# Side-chain choices for an antibody against a TonB domain protein

The starting design is an antibody Fv modelled against a TonB C-terminal domain-containing protein from Methylobacteriaceae, where it sits across a strand and a helix. All structures and binding effects here are computed and would need confirming by experiment.

Target: MFLTPAGASAQTRVTPEVREWLSALVAKVATAVKVTRPTPGKRRPVVVEVRVVVAADGTLRDVSVERGSGSRRTDESALAAVMAAAPFGPPPKELLARDGTADLSFPMELAHRR

Starting design: VH: QVQLQESGPGLVKPSETLSLTCTVSGFSSGDYYDHWVRQAPGKGLEWLGVIDDDENTNYNTPFTSRLTISVDTSKNQFSLKLSSVTAADTAVYYCARANVSGKLHWGQGTLVTVSS VL: EIVLTQSPDFQSVTPKEKVTITCRASQSVDYSLHWYQQKPDQSPKLLIKHGILLASGIPSRFSGSGSGTDFTLTINSLEAEDAATYYCQQYDDDPVTFGQGTKLEIK

Backbone model:
């Protein structure tokens, strides 16, 4: 999974604290994923780009799909994994916007959901 | 913000085809799914089907033989055709657009009455 | 198909009281559930997405909780304008289905 802070990508420094927090978030989401491996023979990769909004206290404020996989069920599985992984730890201050939230986008690779 | 408006005849004779068009204005980025939902008078909401932005369709099982959902991307419209209607098809018909999360932005609805 | 059963079907409520509406799914839908409000002669309006997240522009007296098969919509201090019919909707599996609705009226 690759993570890109929305609206701050070119200006945000990746400090050790930011890297650690992002790695922890990715690990929690990956652990919460319940879908099986991608279906063999699929022409398009089963990748969902999700956007998450995390409050300063680490609670999930919003989750949405930025770019779908072509499968509604796979996209829903990505959202469910983020929901199940919440709450996250408090984001480092470098990731917080003026409204006190960290707004992040990242790709998830998933299998189709039945 | 996305806005949806249904249009079409409000009265349809039994055995004929119900035909509605949804015009979409305003547009958010990302994938979207266009739905038709209906509500018989005094009843709950009934999902009819969906068409995505790649024109893949999925119809609710009771309607698979009678329902066609289509798009006209040049007019930013999608359409419903329901053949062989009966009085049971009398309802308010809503079009709706969802982003990939499945939440719906609804049109205002249009009443279609099936009557001789 | 996934059946959603709401409770109660109808409730008459005094303003400023707490209201709780439940939605039970016939099989797990994880977080793939939304709550809508529908006033007479209006289209449904999104209140709660993914079972627990407040939709944009919705007053904070509304909240959602639950996952899997059991979901709850709560109105913590009922306002007169909250008189409406409330629906849950799942999108975990096709066909998309709705609960039968819960009608709230003000005493």
């Amino acid at each position: 999974m690759f993570l890109t802070p929305a609206g701050a990508s070119a200006q945000t420094r990746v400090t050790p604290e930011v890297r650690e927090w992002l790695s922890a978030l990715v690990a929690k989401v990956a652990t919460a994923v319940k879908v099986t491996r991608p279906t063999p023979g699929k022409r398009r990769p089963v990748v969902v780009e999700v956007r998450v909004v995390v409050a300063a206290d680490g609670t999930l404020r919003d989750v949405s799909v930025e770019r779908g996989s072509g499968s509604r069920r796979t996209d829903e599985s990505a959202l469910a994994a983020v929901m199940a992984a919440a709450p996250f730890g408090p984001p480092p201050k470098e990731l917080l916007a003026r409204d006190g939230t960290a707004d992040l986008s990242f790709p998830m690779e998933l299998a189709h959901r039945r | 913000q996305v806005q949806l408006q249904e249009s079409g005849p409000g009265l349809v004779k039994p055995s004929e085809t119900l035909s509605l068009t949804c015009t979409v204005s305003g547009f958010s980025s990302g994938d979207y799914y266009d739905h038709w939902v209906r509500q018989a008078p005094g009843k709950g909401l009934e999902w009819l089907g969906v068409i995505d932005d790649d024109e893949n369709t999925n119809y609710n099982t009771p309607f698979t033989s009678r329902l066609t959902i289509s798009v006209d991307t040049s007019k930013n419209q999608f359409s419903l055709k329901l053949s062989s209607v009966t009085a049971a098809d009398t309802a308010v018909y809503y079009c709706a657009r969802a982003n990939v999360s499945g939440k719906l932005h609804w049109g205002q609805g249009t009443l279609v009455t099936v009557s001789s | 198909e996934i059946v959603l059963t709401q409770s109660p079907d109808f409730q008459s409520v005094t303003p400023k009281e707490k209201v709780t509406i439940t939605c039970r799914a016939s099989q797990s839908v994880d977080y793939s559930l939304h709550w809508y409000q529908q006033k007479p002669d209006q289209s449904p309006k999104l209140l709660i997405k993914h079972g627990i997240l407040l939709a944009s522009g919705i007053p904070s007296r509304f909240s959602g909780s639950g996952s899997g098969t059991d979901f709850t919509l709560t109105i913590n201090s009922l306002e007169a304008e909250d008189a409406a019919t409330y629906y849950c909707q799942q999108y975990d599996d096709d066909p998309v289905t709705f609960g039968q609705g819960t009608k709230l009226e003000i005493k």

Numbering is sequential along each chain. Binder residues are marked heavy or light; all others are the target's.

Along the strand, light Lys49 forms a salt bridge with Asp62, and heavy Val100 rests on Val65. At one end of the helix, heavy Tyr33 and light Asp94 meet Arg72; at the other, light Tyr31, His50 and Ile52 gather around Met83. This design is the first baseline.

## 1. Light Y31R + D93W

Does this pair make the modelled association less stable?

Prediction: Yes, far less stable. In the baseline, light Tyr31 covers Met83 and Ala84, and light Asp93 pairs with Arg73. The candidate cannot be placed reliably. Putting a charge against a nonpolar patch and removing a salt bridge could both contribute.

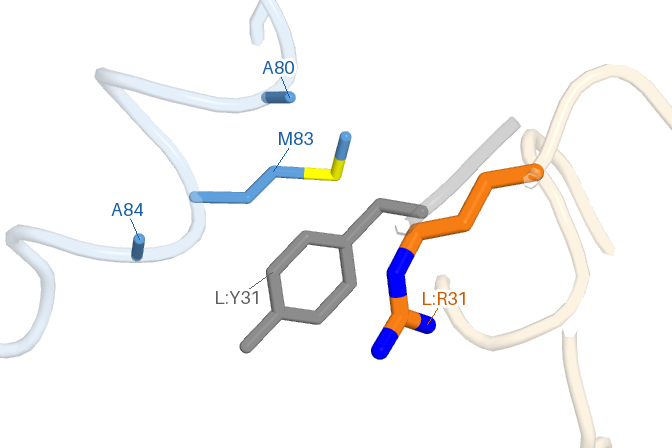
Light Y31R beside Ala80, Met83 and Ala84, with the old side chain gray, the new one orange and target residues blue. In every panel, a dashed line is a polar contact in that particular model; the text follows the consensus of the predictions, so the two can differ.

## 2. Light K49I + D92I

Is predicted binding diminished in this candidate?

Prediction: No, it is about the same, and the baseline stays. Light Ile49 only grazes Asp62, but heavy Lys103 takes over the salt bridge. Light Ile92 replaces an acid close to Glu76 and lies against Arg72, Arg73 and Glu76. Gains and losses may cancel.

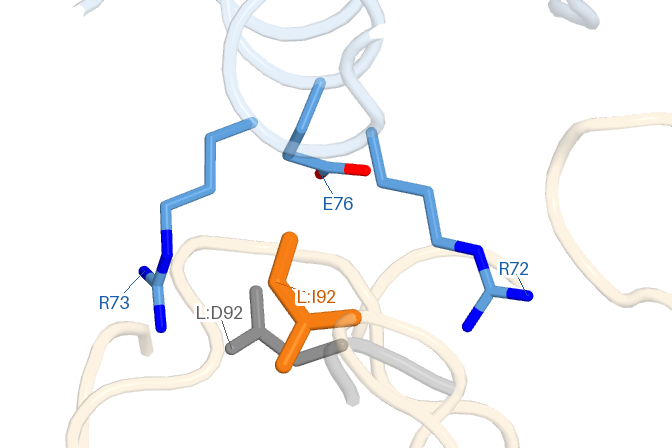
Light D92I with Arg72, Arg73 and Glu76.

## 3. Heavy D54F + light D94L

Is this computed to be a better, worse or equivalent binder?

Prediction: Equivalent, so neither substitution is kept. Heavy position 54 has no lasting target contact with either side chain. Light Leu94 gives up the salt bridge to Arg72 and the pose shifts, suggesting that this bridge is dispensable here.

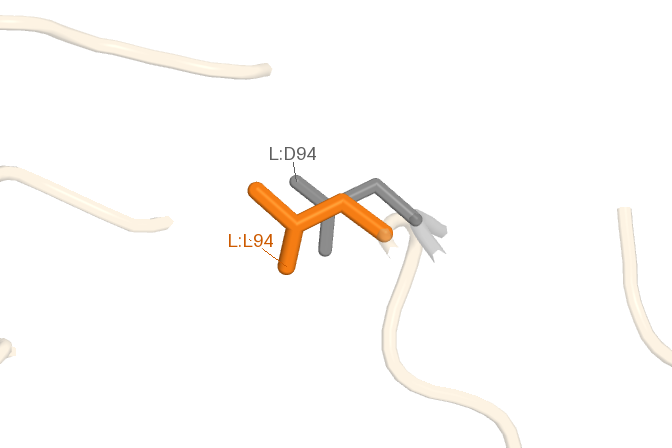
Light D94L, with no target residue near enough to draw.

## 4. Light K49S + Y91E + D92E

Does this candidate gain or lose predicted affinity?

Prediction: It loses a great deal. No dependable pose emerges. Previously, light Lys49 paired with Asp62, while light Tyr91 leaned on Glu76 and made a backbone hydrogen bond to Arg72. With light position 92 still acidic, another carboxylate near Glu76 plausibly adds repulsion, though its effect is not isolated.

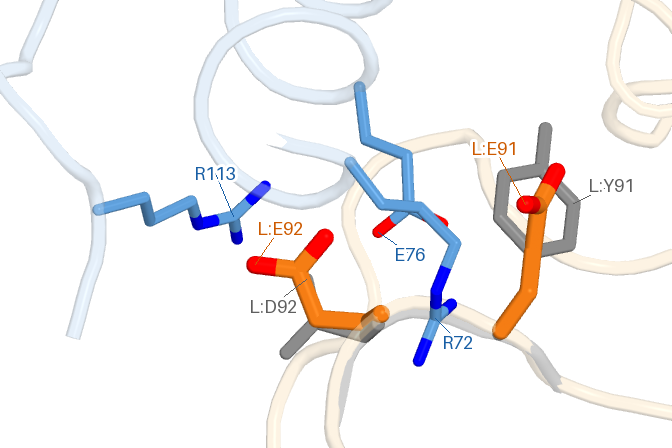
Light Y91E + D92E overlaid on the baseline pose, with Arg72, Glu76 and Arg113.

## 5. Heavy S29D + heavy N58D + light D93E

Are these substitutions good or bad for modelled binding?

Prediction: Good, and all three enter the baseline. Neither heavy position holds a steady contact, and light Glu93 merely brushes Arg73 where aspartate formed a salt bridge. The pose shifts: the backbone hydrogen bond of light Tyr91 moves from Arg72 to Arg73, and light Asp92 no longer sits close to Glu76. Reduced repulsion may help, but no single substitution can be credited.

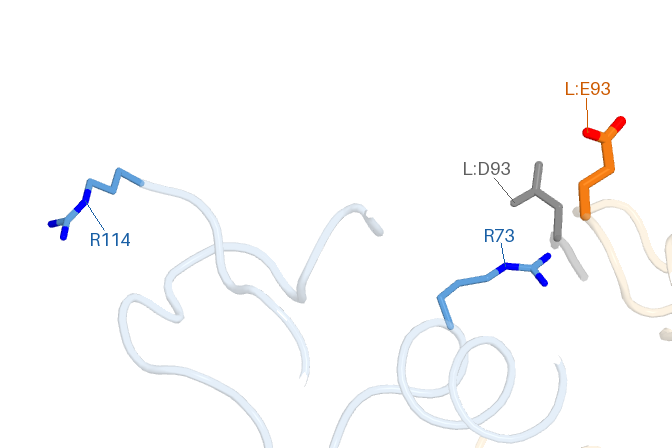
Light D93E with Arg73 and Arg114.

## 6. Heavy Y33T + light D30E + light Y31W

Do these changes destabilize the computed complex?

Prediction: Yes, severely. The baseline has heavy Tyr33 against Arg72, light Asp30 paired with Lys34, and light Tyr31 on Met83. The candidate has no trustworthy placement. Threonine may be too short to support the arginine, or the larger light-chain residues may fit poorly.

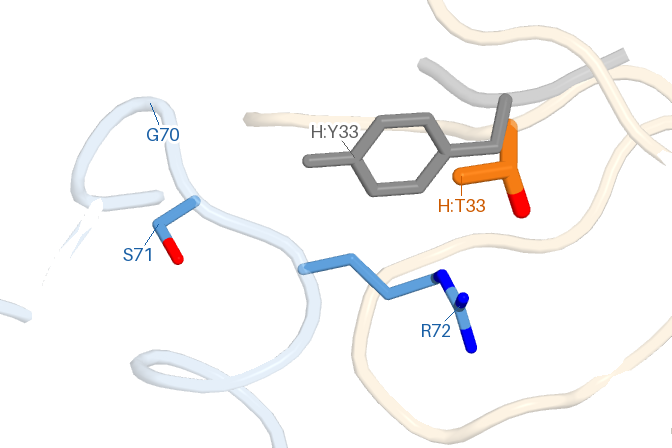
Heavy Y33T overlaid on the baseline pose, with Gly70, Ser71 and Arg72.

## 7. Heavy D29K + D53K

Is expected binding diminished by these charge reversals?

Prediction: No, it is enhanced, and both are carried forward. Neither position touches the target steadily before or after. Elsewhere, heavy Val100 gains packing against Asp75 and Glu76, and light Tyr31 against Ala84. The benefit appears indirect, perhaps because a less negative heavy chain better suits the site's acidic residues.

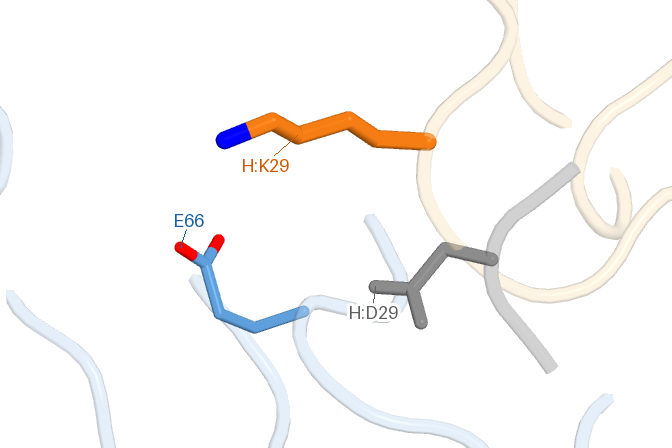
Heavy D29K with Glu66.

## 8. Heavy Y33Q + heavy S101E + light D94E

How does this candidate rate in the model: better, worse or equivalent?

Prediction: A worse binder. Heavy Glu101 reaches Ser64, Leu79 and the Val65 backbone, where serine only skimmed Leu79. However, the pose shifts, and Arg72 loses its packing and backbone hydrogen bond with heavy Tyr33, along with salt bridges to light Asp94 and heavy Asp58. Those losses together probably outweigh the gains.

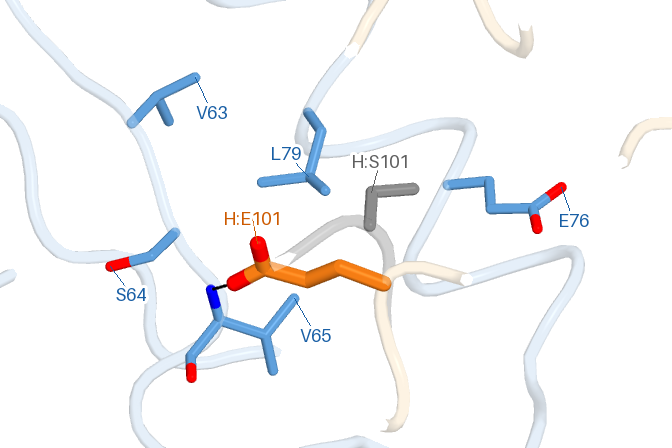
Heavy S101E with Ser64, Val65 and Leu79.

## 9. Light I52L + E93D

Is predicted affinity gained or lost with this pair?

Prediction: It is lost. Light Leu52 meets Met83 as isoleucine did, and light Asp93 turns a glancing contact with Arg73 into a salt bridge. Meanwhile, heavy Asp58 leaves Arg72, heavy Val100 leaves Glu76, and light Tyr91 loses its backbone hydrogen bond to Arg73. Even conservative substitutions can apparently disturb contacts elsewhere.

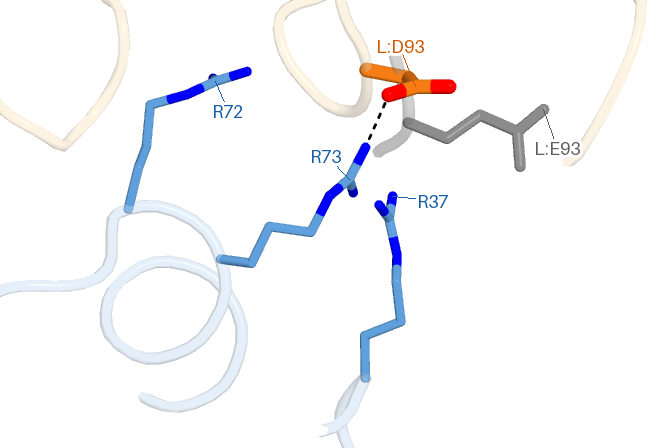
Light E93D with Arg37, Arg72 and Arg73.

## 10. Heavy L104V + light E93D

Is this combination good or bad for computed binding?

Prediction: Good, and it becomes the baseline. Heavy position 104 has no steady contact either way, and light position 93 loses its faint touch on Arg73. Heavy Ser101 gains a hydrogen bond to the Val65 backbone, although the heavy Asp58 bridge to Arg72 and light Tyr91 packing against Glu76 lapse. Since candidate 9 shares light E93D, the accompanying substitutions probably make the difference; heavy Val104 may adjust its loop.

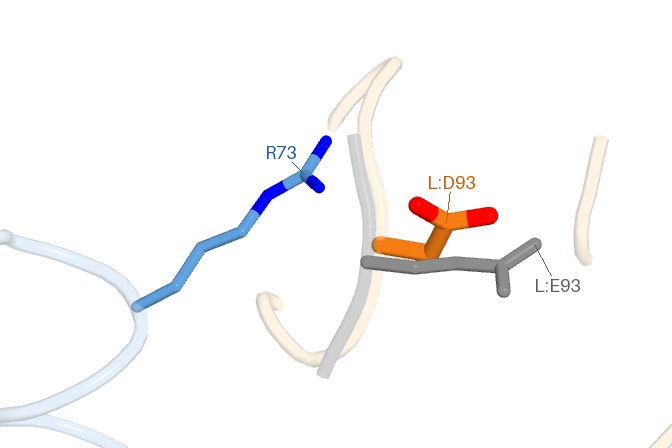
Light E93D with Arg73.

## 11. Heavy S101R + light Y31M

Does the modelled association become less stable?

Prediction: Yes, it does. Heavy Arg101 forms a salt bridge with Glu66 in place of serine's packing on Ser64 and hydrogen bond to Val65. Light Met31 keeps Met83 but misses Ala84. New polar contacts elsewhere do not compensate, suggesting that the small serine, the flat aromatic ring, or both fit better.

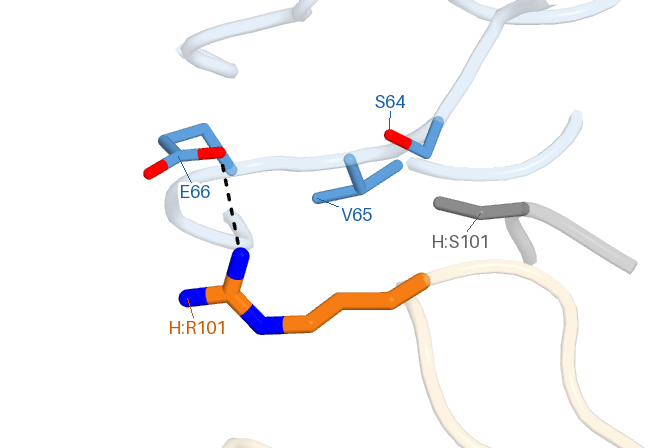
Heavy S101R with Ser64, Val65 and Glu66.

## 12. Heavy V100H + light K49Y + light Y91T

Do these substitutions diminish predicted binding?

Prediction: No, it stays about level, and the baseline stands. Heavy His100 keeps valine's contacts with Val65, Arg72 and Leu79 and hydrogen-bonds to Asp75. Light Tyr49 replaces the Asp62 salt bridge with a hydrogen bond, and light Thr91 bonds to Glu76, which tyrosine scarcely reached. These donors suit the target's acids, but heavy Ser101 loses its bond to Val65, perhaps offsetting them.

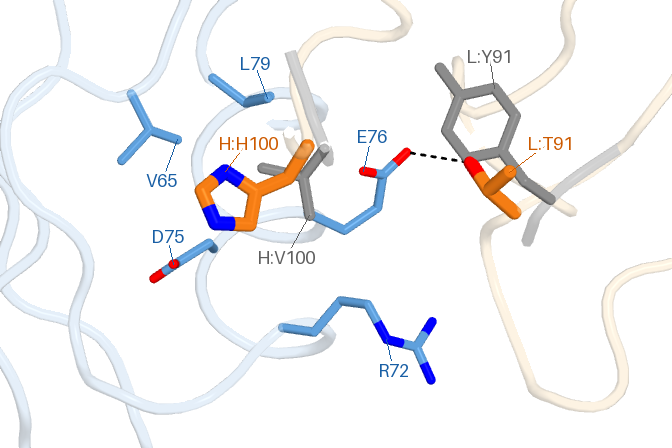
Heavy V100H + light Y91T with Val65, Arg72, Asp75, Glu76 and Leu79.

## 13. Heavy D31N + light Y91F

Should a better, worse or equivalent binder be expected?

Prediction: Equivalent, so the pair is not retained. Heavy Asn31 removes a negative charge near Asp75 and lightly touches Gly68 and Gly70. Light Phe91, like tyrosine, just reaches Glu76. Neither that repulsion nor the tyrosine hydroxyl seems decisive.

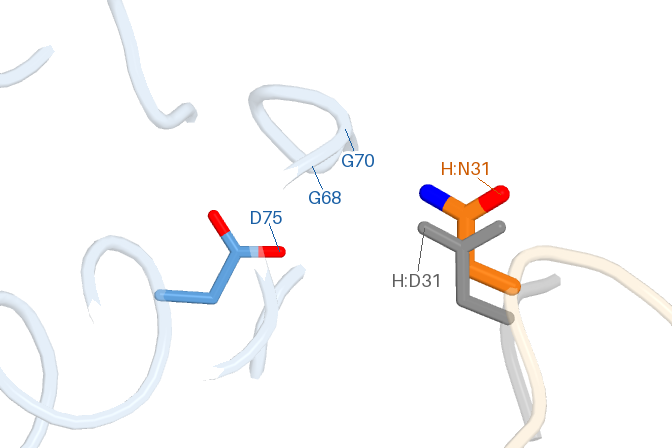
Heavy D31N with Gly68, Gly70 and Asp75.

## 14. Light Y31F + H50M + D94E

Does computed affinity rise or fall?

Prediction: Neither, and the baseline is unchanged. Light Phe31 preserves the ring over Met83 and Ala84, light Met50 keeps Met83 while adding Val63, and light Glu94 maintains the Arg72 salt bridge. Each replacement appears to do its predecessor's job.

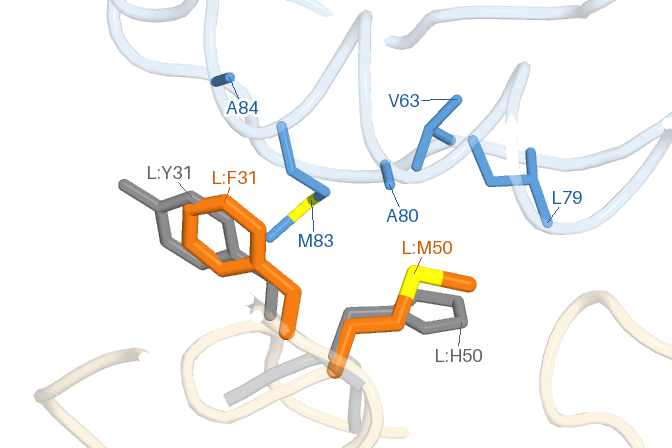
Light Y31F + H50M with Val63, Met83 and Ala84.

## 15. Heavy S101R + light L53W + light D94Y

Is this set good or bad for predicted binding?

Prediction: Very bad. In the baseline, heavy Ser101 bonds to Val65, light Leu53 lies against Arg61, Asp62 and Met83, and light Asp94 pairs with Arg72. All three replacements are bulkier, so crowding is plausible, but there is no reliable pose to show it.

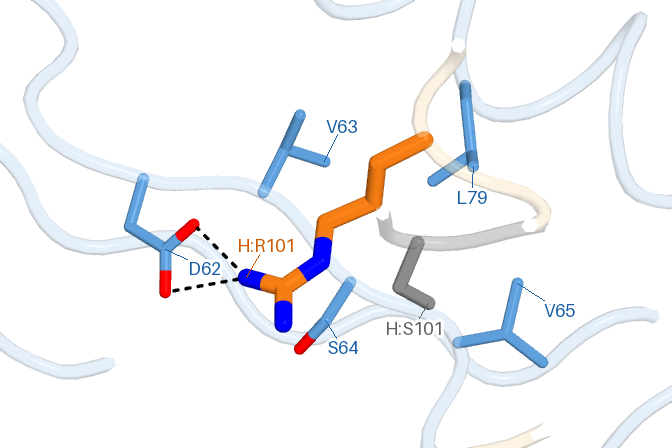
Heavy S101R with Asp62, Val63, Ser64, Val65 and Leu79.

## 16. Heavy V100T + light K49E

Is the computed complex less stable with this pair?

Prediction: Yes, much less. Light Glu49 faces Asp62 with a like charge where lysine made a salt bridge. Heavy Thr100 touches Val65 and Asp75 but lacks valine's packing against Arg72, Glu76 and Leu79. Candidates with isoleucine or tyrosine at light position 49 hold level, so repulsion, lost packing or both are likelier causes than the missing bridge alone.

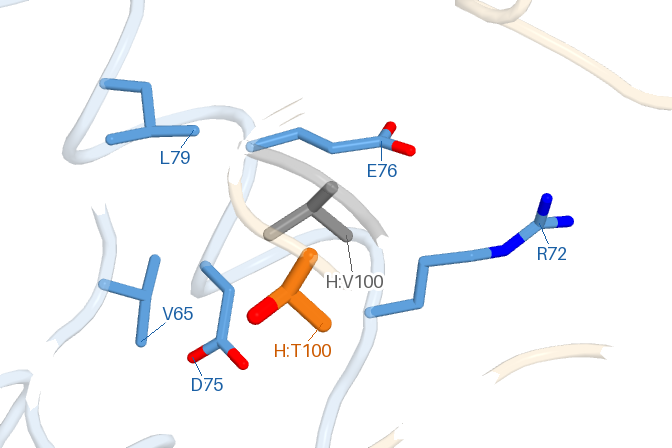
Heavy V100T with Val65, Arg72, Asp75, Glu76 and Leu79.

## What the target asks of a binder

The best design overall is candidate 10, predicted to bind far better than the start. It carries heavy S29K + D53K + N58D + L104V, with light position 93 back at aspartate. None of these substitutions contacts the target steadily in the confidently modelled final interface, so their benefit is presumably indirect.

Final design: VH: QVQLQESGPGLVKPSETLSLTCTVSGFSKGDYYDHWVRQAPGKGLEWLGVIDKDENTDYNTPFTSRLTISVDTSKNQFSLKLSSVTAADTAVYYCARANVSGKVHWGQGTLVTVSS VL: EIVLTQSPDFQSVTPKEKVTITCRASQSVDYSLHWYQQKPDQSPKLLIKHGILLASGIPSRFSGSGSGTDFTLTINSLEAEDAATYYCQQYDDDPVTFGQGTKLEIK

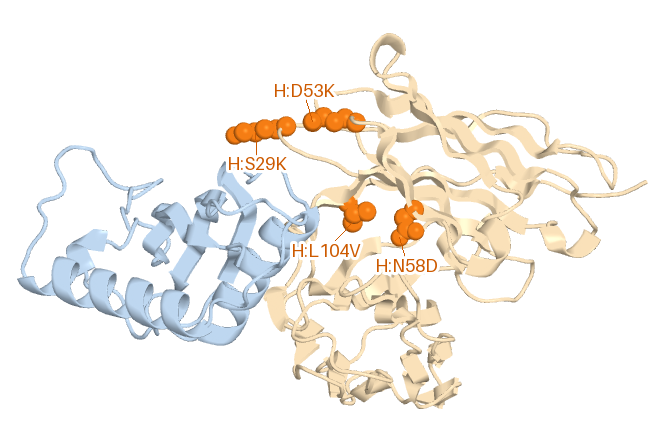
The final complex, with the target pale blue, the binder pale orange and side chains that differ from the start as orange spheres.

On the helix, the predictions favor an aromatic ring at light position 31 over Met83 and Ala84, supported by light His50, Ile52 and Leu53. They also favor heavy Tyr33 against Arg72. Acids at light positions 30 and 94 complement Lys34 and Arg72, although the latter bridge can be spared in some settings.

Along the strand, they favor a small hydrogen-bonding serine at heavy position 101, and lysine or a neutral donor at light position 49 opposite Asp62. Heavy position 100 does best spanning Val65 and the helix, as valine and histidine do.

Because the substitutions come in groups, the cautions are inferences: avoid acids at light positions 49 and 91, long charged side chains at heavy position 101, and loss of the rings at heavy position 33 and light position 31.